# A nanobody interface with a halobacterial output domain-containing protein

Target sequence: MINPREQVISCFNERGSVVTIIKAMRKPDPDAVDEAPLTVIYYTVDGYLVELLPDGNFEIVLTREKLTRAK

Starting nanobody (VHH) sequence: QVQLVETGGGLVQAGGSLRLSCVASGGTFSRYDMGWFRQAPGKERDFVAGISRIFGYTYYQDSVKGRFTISRDNAKNTVYLQMNSLKPEDTAVYYCKAVNLSYSSGGYTTEVWGRGTLVTVSS

Computed backbone of the complex, before any changes:
Amino acid sequence: MINPREQVISCFNERGSVVTIIKAMRKPDPDAVDEAPLTVIYYTVDGYLVELLPDGNFEIVLTREKLTRAK
Amino acid sequence: QVQLVETGGGLVQAGGSLRLSCVASGGTFSRYDMGWFRQAPGKERDFVAGISRIFGYTYYQDSVKGRFTISRDNAKNTVYLQMNSLKPEDTAVYYCKAVNLSYSSGGYTTEVWGRGTLVTVSS
């Protein structure tokens, strides 16, 4: 399921529940042509886009819910 | 740049149903996580339901779980919200939201809202 170039990151949402994030090298658009460059993207295991914030924590882009990285 | 237009709002009796539609134009619809939000008078805009682009996984605010269903039709560039068993507390302006990670170089997120559609549920 997770290939060797993907990393799993555990976070907590604002209510203290665990949210698992995948760090992956992907095309920004899965429908894009083959020439599109790969980049680092983050998404929840449920497929929602996640953004790395300047403070090192994360945010679900759709809901703007903050995710705090677990140690 | 994607643009979103919501339709399907109106006045409905408690216990009734409505289906909202959000038609997207001006972009590649399949690239977006999509969601519905609502804003009741005097309150902040709250998340209602979402559907992810990658897996089509749905997520619901607890208060609507089991009553509302989000779905998408990528061929029609449309996301739907089927609202059943409506209650007066569901009264709000409902907004469609689309988000994506766009790259030209360096990458950034885009976030687009519709103009909203009013749903009024009478008791």

The target is a halobacterial output domain-containing protein from the Rhizobium/Agrobacterium group, possibly a single domain of it. Numbering is sequential along each chain and follows no antibody scheme. Every structure and binding outcome here comes from prediction, and nothing has been measured.

In the starting model, the binder's CDR2 lies along the target loop from Asp46 to Leu49, and CDR1 reaches both this loop and target Asp29. CDR3 spans target Pro28, Thr39, Ile41 and the stretch from Val61 to Arg64, where framework residues also make contact. All mutations are in the binder, and each mutant is compared with its parent, the best design up to that point.

## CDR2 and the target loop around Tyr48

The first mutant combines Arg31 to Met, Ser52 to Leu and Tyr57 to Lys. In the parent, Arg31 forms a salt bridge with target Asp29. Ser52 hydrogen-bonds to the backbone of target Asp46 and lies against Gly47 and Tyr48, while Tyr57 rests on target Asp46 and makes a backbone hydrogen bond to Tyr48. Predicted binding shows a large regression from the parent, and no reliable pose emerges. Met cannot form the salt bridge and Leu has no hydroxyl, but the effects cannot be separated.

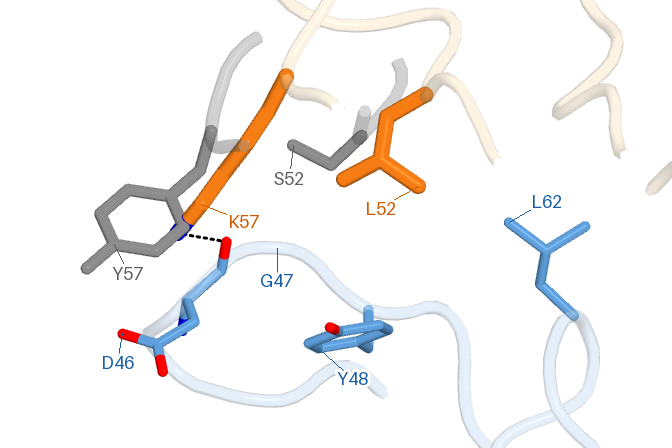
Ser52 to Leu and Tyr57 to Lys near target Asp46, Gly47, Tyr48 and Leu62, with old side chains in gray, new ones in orange and target residues in blue. In every panel, a dashed line is a polar contact in that particular model; the text goes by what most predictions agree on, which may be fewer bonds.

Ser52 to Phe alters only the serine that bonds to the target's Asp46 backbone. With Phe introduced, predicted affinity falls sharply. The model no longer places the binder with confidence. A large ring with no hydrogen-bonding group probably suits this close approach to the target's main chain poorly.

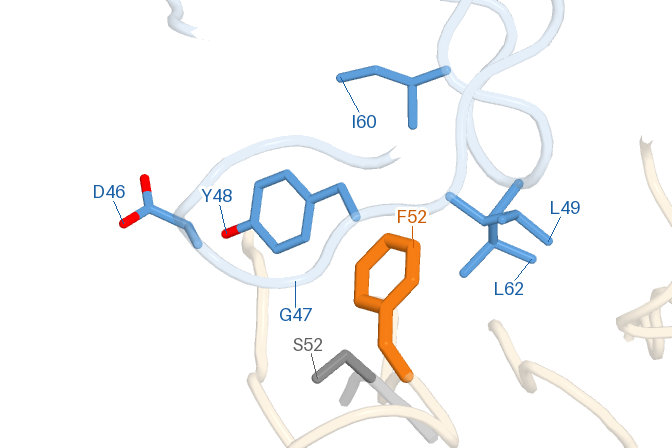
Ser52 to Phe near target Asp46 to Leu49, Ile60 and Leu62.

Ser30 to Ala and Ser52 to Glu pair a CDR1 residue that has no consistent target contact with the same loop-binding serine. The change hurts predicted binding. Ala30 stays clear of the target. Glu52 remains against target Gly47 and Tyr48 and makes a backbone hydrogen bond to Tyr48, but the bond to Asp46 is gone. Nearby contacts rearrange, with binder Asp33 trading target Tyr48 for Leu62. A flexible polar side chain seems to be accommodated at 52 without replacing what serine supplies.

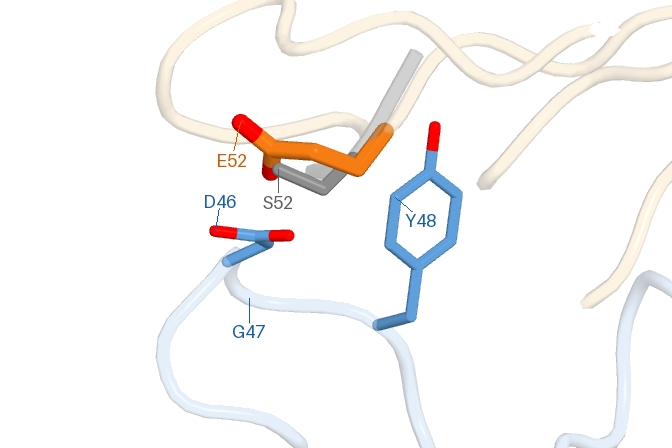
Ser52 to Glu with target Asp46, Gly47 and Tyr48.

Gly50 to Tyr is combined with Thr109 to Ser. Gly50 makes a backbone hydrogen bond to target Tyr48, and Thr109, in CDR3, contacts target Val61. The mutant is a large regression in modelled binding and has no dependable pose. Tyr may crowd a place where the two backbones meet, although the methyl group lost at 109 could also matter.

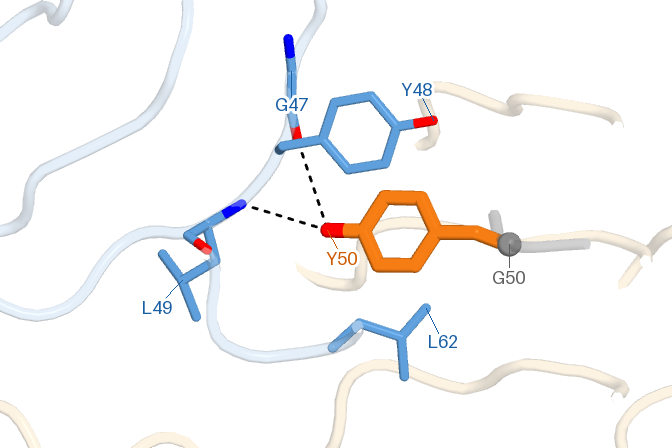
Gly50 to Tyr near target Gly47, Tyr48, Leu49 and Leu62.

The next mutant carries Ser52 to Val, Tyr59 to Ile and Leu101 to Val. Ser52 holds the target's Asp46 backbone, Tyr59 only grazes target Tyr48, and Leu101 lies against target Ile41 and Leu49. With these mutations introduced, expected affinity falls steeply, and the binder's placement becomes uncertain. The loss fits a need for the hydroxyl at 52, but the other mutations may share in it.

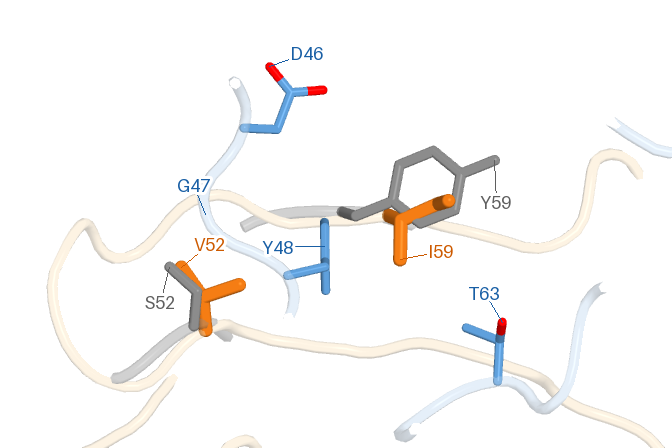
Ser52 to Val and Tyr59 to Ile near target Asp46, Gly47, Tyr48 and Thr63.

Ser52 to Phe is then paired with Tyr57 to Arg, so that both residues flanking target Asp46 change. The pair hurts predicted binding, though less than Phe52 alone. Again there is no trustworthy pose, so the smaller loss cannot be assigned to a contact between Arg57 and the target's acidic side chain.

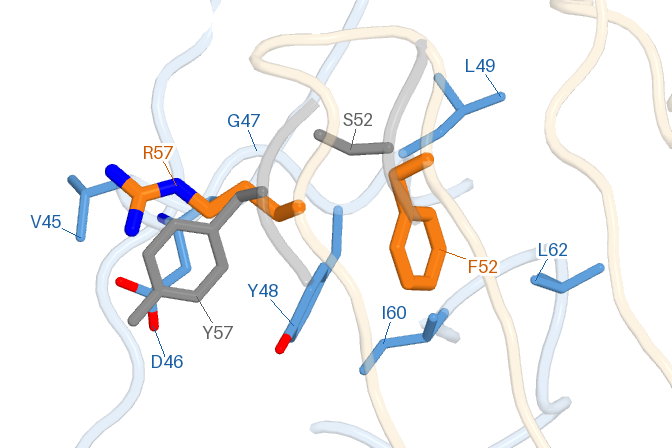
Ser52 to Phe and Tyr57 to Arg near target Val45 to Leu49, Ile60 and Leu62.

Tyr59 to Trp is combined with Asn100 to Arg. Both original residues are marginal: Tyr59 brushes target Tyr48, and Asn100, in CDR3, brushes target Pro28 and Leu49. The computed result is an improvement on the parent. Trp59 lies against target Tyr48, Ile60 and Thr63, and Arg100 forms a salt bridge with target Asp29. The broader ring and the added charge are both plausible contributors, and both are carried forward.

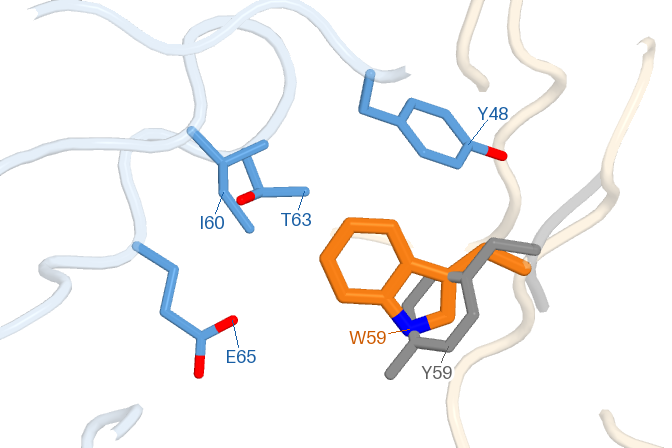
Tyr59 to Trp with target Tyr48, Ile60, Thr63 and Glu65.

Tyr57 to Glu replaces the ring that rests on target Asp46, at a position whose backbone bonds to target Tyr48. With Glu introduced, predicted affinity rises. Both contacts persist, and the new carboxylate sits close to the like charge of Asp46, which would ordinarily be unfavorable. The contacts do not explain the gain. Glu57 joins the parent.

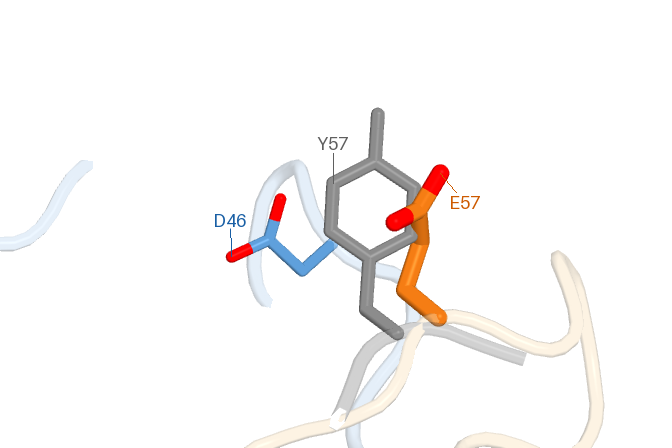
Tyr57 to Glu beside target Asp46.

## CDR3 and the edges of the site

Met34 to Ala, Ser102 to Arg and Gly107 to Pro are made together. Met34, in CDR1, only skims target Leu62, Ser102 skims target Pro28, and Gly107 has no lasting contact. The change helps predicted binding. Ala34 remains marginal, Arg102 forms a salt bridge with target Asp31, and Pro107 sits against target Thr39, while binder Arg31 loses its packing against target Pro30. Arg complements the acidic loop and Pro may stiffen CDR3, but no mutation can be credited alone. All three are retained.

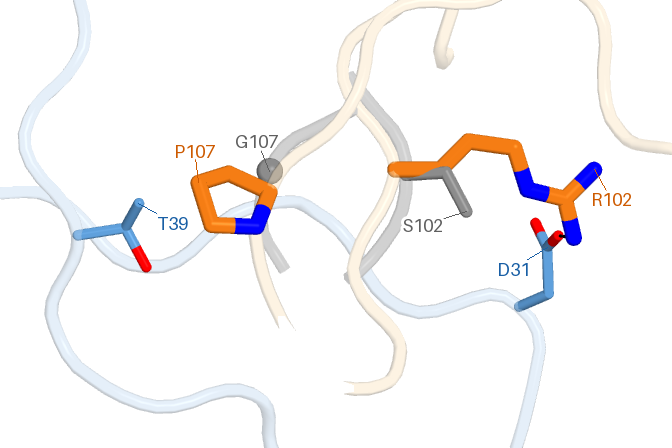
Ser102 to Arg and Gly107 to Pro with target Asp31 and Thr39.

Leu101 to Val and Glu111 to Asp each shorten a CDR3 side chain. Leu101 now contacts target Pro28, Ile41 and Leu49, and Glu111 forms a salt bridge with target Arg64. Modelled binding regresses from the parent. Asp111 keeps the salt bridge, whereas Val101 no longer reaches Ile41. Other contacts lapse too, including binder Ile54 with target Gly47 and binder Tyr103 with target Ala36. Poorer filling of the hydrophobic patch is the likelier cause, though it is not isolated here.

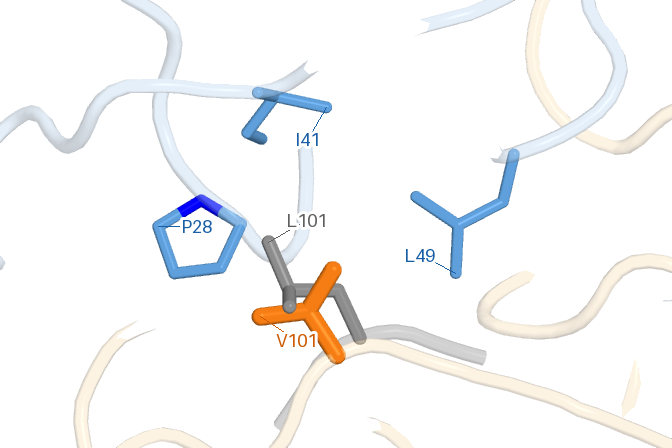
Leu101 to Val with target Pro28, Ile41 and Leu49.

Glu111 to Gln removes the charge that pairs with target Arg64. With Gln introduced, predicted affinity holds about steady. Gln111 makes only glancing contact with target Val61 and Arg64, and framework Phe37 gains contact with target Thr63. The salt bridge appears to contribute little, perhaps because water competes for it. The parent keeps Glu111.

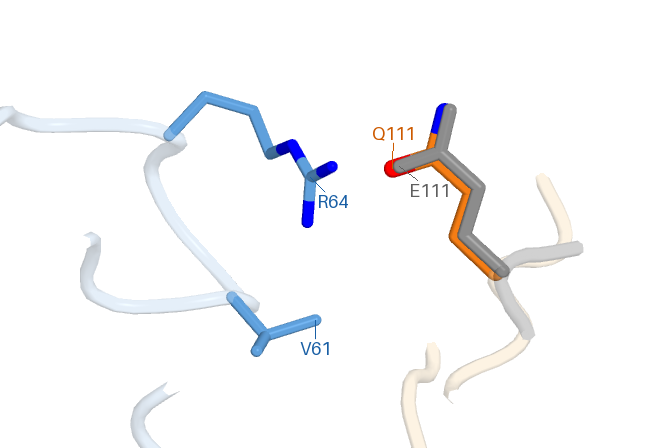
Glu111 to Gln with target Val61 and Arg64.

Trp59 to Tyr and Arg102 to Ser restore two starting residues. Trp59 covers target Tyr48, Ile60 and Thr63, and Arg102 pairs with target Asp31. The double reversion hurts computed binding. Tyr59 touches target Tyr48 and hydrogen-bonds to target Arg15, but gives up Ile60 and Thr63. Ser102 makes no stable contact, and Pro107 leaves target Thr39. A salt bridge gained between binder Arg31 and target Asp29 does not compensate. This supports the value of Trp59, Arg102 or both.

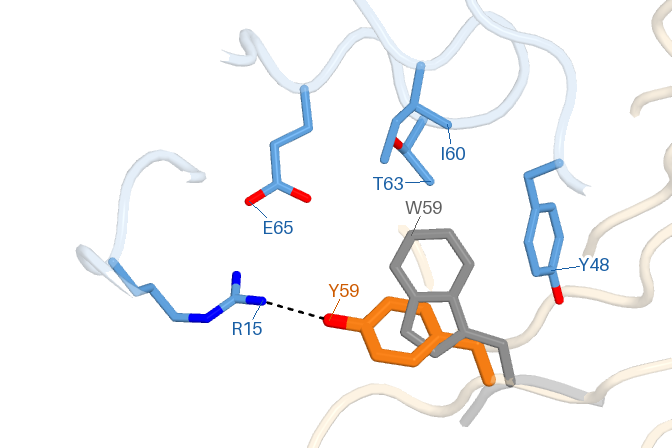
Trp59 to Tyr with target Arg15, Tyr48, Ile60, Thr63 and Glu65.

Leu101 to Ile changes the shape, but not the size, of the residue lying on target Pro28, Ile41 and Leu49. The prediction is a regression from the parent. Ile101 keeps Leu49 and picks up target Val61, but loses Pro28 and Ile41. Binder Tyr103 shifts from target Ala36 and Pro37 to Thr39. Ile and Val both branch next to the backbone and both miss Ile41, which suggests that the patch needs the more distant branch of Leu.

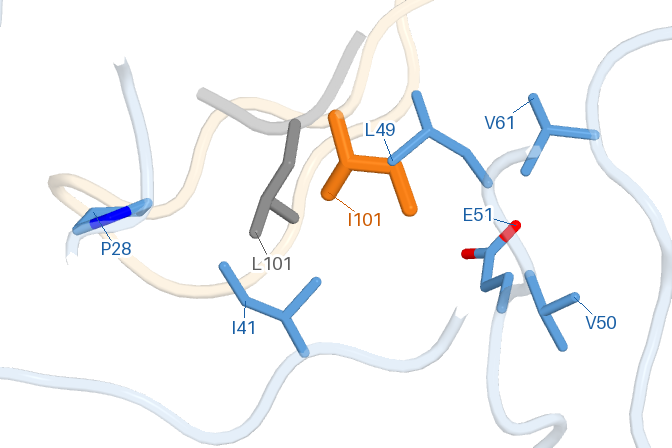
Leu101 to Ile with target Pro28, Ile41, Leu49, Val50, Glu51 and Val61.

## CDR1, CDR2 and their supporting strands

Ile54 to Gln is paired with Thr58 to Ser. Ile54 contacts target Tyr43 and Gly47, and Thr58 lies at the fringe of target Tyr48. With both introduced, expected affinity is essentially unchanged. Gln54 keeps Tyr43 but not Gly47, and Ser58 stays peripheral. These positions seem to tolerate some variation, and the parent is retained.

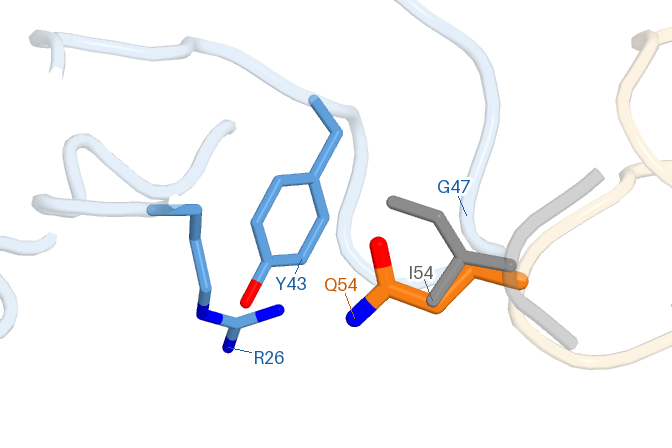
Ile54 to Gln with target Arg26, Tyr43 and Gly47.

Ile51 to Trp enlarges a residue that engages target Tyr48 through a backbone hydrogen bond. The change severely hurts predicted binding. That bond survives, but binder Ile54 loses target Gly47, Tyr103 exchanges target Ala36 for Thr39, and Pro107 loses Thr39. These shifts hardly account for so large a drop. Position 51 usually faces the nanobody core, so Trp may disturb the support for CDR2.

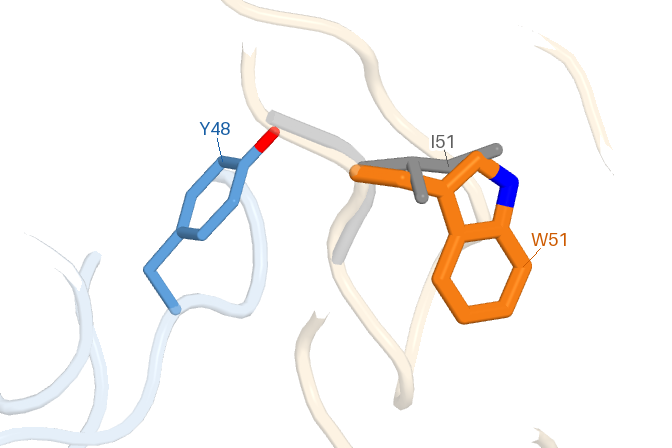
Ile51 to Trp beside target Tyr48.

Asp33 to Asn neutralizes a CDR1 residue that lies against target Tyr48 and hydrogen-bonds to the backbone of target Leu49. Modelled binding shows a large regression from the parent. Asn33 keeps both contacts and adds a hydrogen bond to the backbone of target Gly47, while binder Ile54 and Tyr103 lose target Gly47 and Ala36, respectively. The size of the loss is not evident from the contacts. The carboxylate may be a better acceptor for the target backbone, or may help organize the binder's own loops.

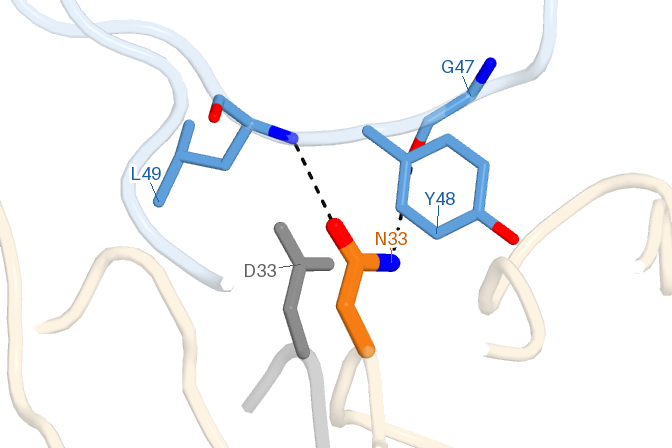
Asp33 to Asn with target Gly47, Tyr48 and Leu49.

Gly35 to Ile adds a branched side chain at a position in faint contact with target Leu62. With Ile introduced, predicted affinity falls sharply, and the model settles on no credible pose. The space left by glycine is probably needed for Leu62 to approach the binder's sheet.

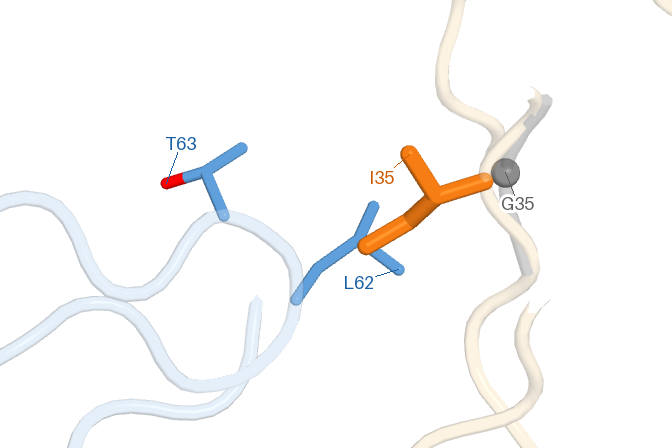
Gly35 to Ile, laid onto the parent's pose, near target Leu62 and Thr63.

Arg31 to Lys is combined with Arg53 to Thr. In this parent, binder Arg31 lies against target Asp29, hydrogen-bonds to the backbone of Pro30 and forms a salt bridge with Asp31. Arg53 makes only slight contact with target Asp29 and Gly47. The change greatly hurts predicted binding. Lys31 pairs with target Asp29 but loses Pro30 and Asp31, and Thr53 merely brushes target Gly47. The broad guanidinium group of Arg31 may engage this loop in a way Lys cannot, although losing the positive charge at 53 could also contribute.

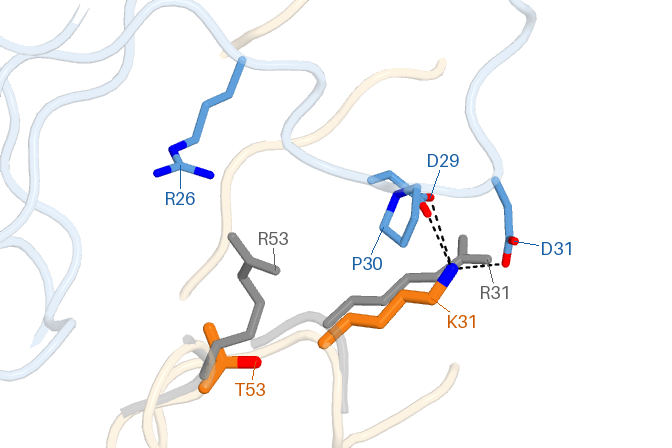
Arg31 to Lys and Arg53 to Thr with target Arg26, Asp29, Pro30 and Asp31.

## The interface as a whole

The best design carries Met34 to Ala, Tyr57 to Glu, Tyr59 to Trp, Asn100 to Arg, Ser102 to Arg and Gly107 to Pro. It is predicted to bind far better than the starting nanobody, and its interface is modelled with confidence.

Final sequence: QVQLVETGGGLVQAGGSLRLSCVASGGTFSRYDAGWFRQAPGKERDFVAGISRIFGETWYQDSVKGRFTISRDNAKNTVYLQMNSLKPEDTAVYYCKAVRLRYSSGPYTTEVWGRGTLVTVSS

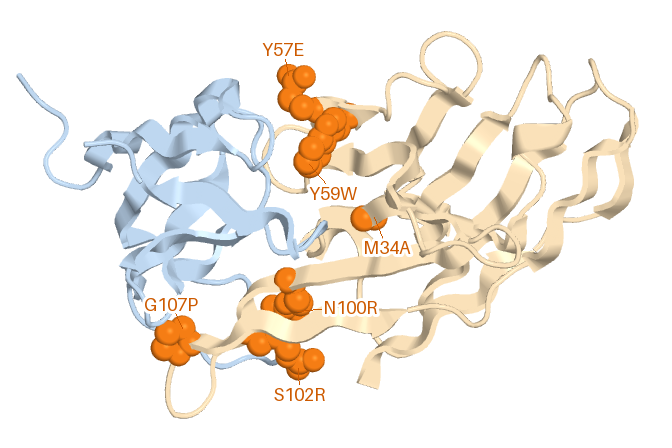
The final complex, with the target in pale blue, the binder in pale orange and side chains that differ from the start as orange spheres.

The predictions favor a close fit to the target's Asp46 to Leu49 loop, held by backbone hydrogen bonds from binder positions 50 to 52 and 57, with Ser at 52 and Asp at 33. They disfavor added bulk at 35, 51 and 52, and probably at 50. Glu is preferred to Tyr at 57, for reasons the contacts leave open.

Around this center, the models favor Leu over Ile or Val at 101, against target Pro28, Ile41 and Leu49. The best design also places Trp59 across target Tyr48, Ile60 and Thr63, Pro107 on target Thr39, and Phe37, Lys97 and Val99 around target Leu62, though none of these is tested alone. Positive charge appears to suit the target's Asp29 to Asp31 loop, where binder arginines 31, 100 and 102 all finally pair with Asp31. Positions 54, 58 and 111 look more permissive. Elsewhere, the predictions argue against assuming that a conservative substitution is harmless: Asn for Asp33 and Ile for Leu101 both weaken modelled binding.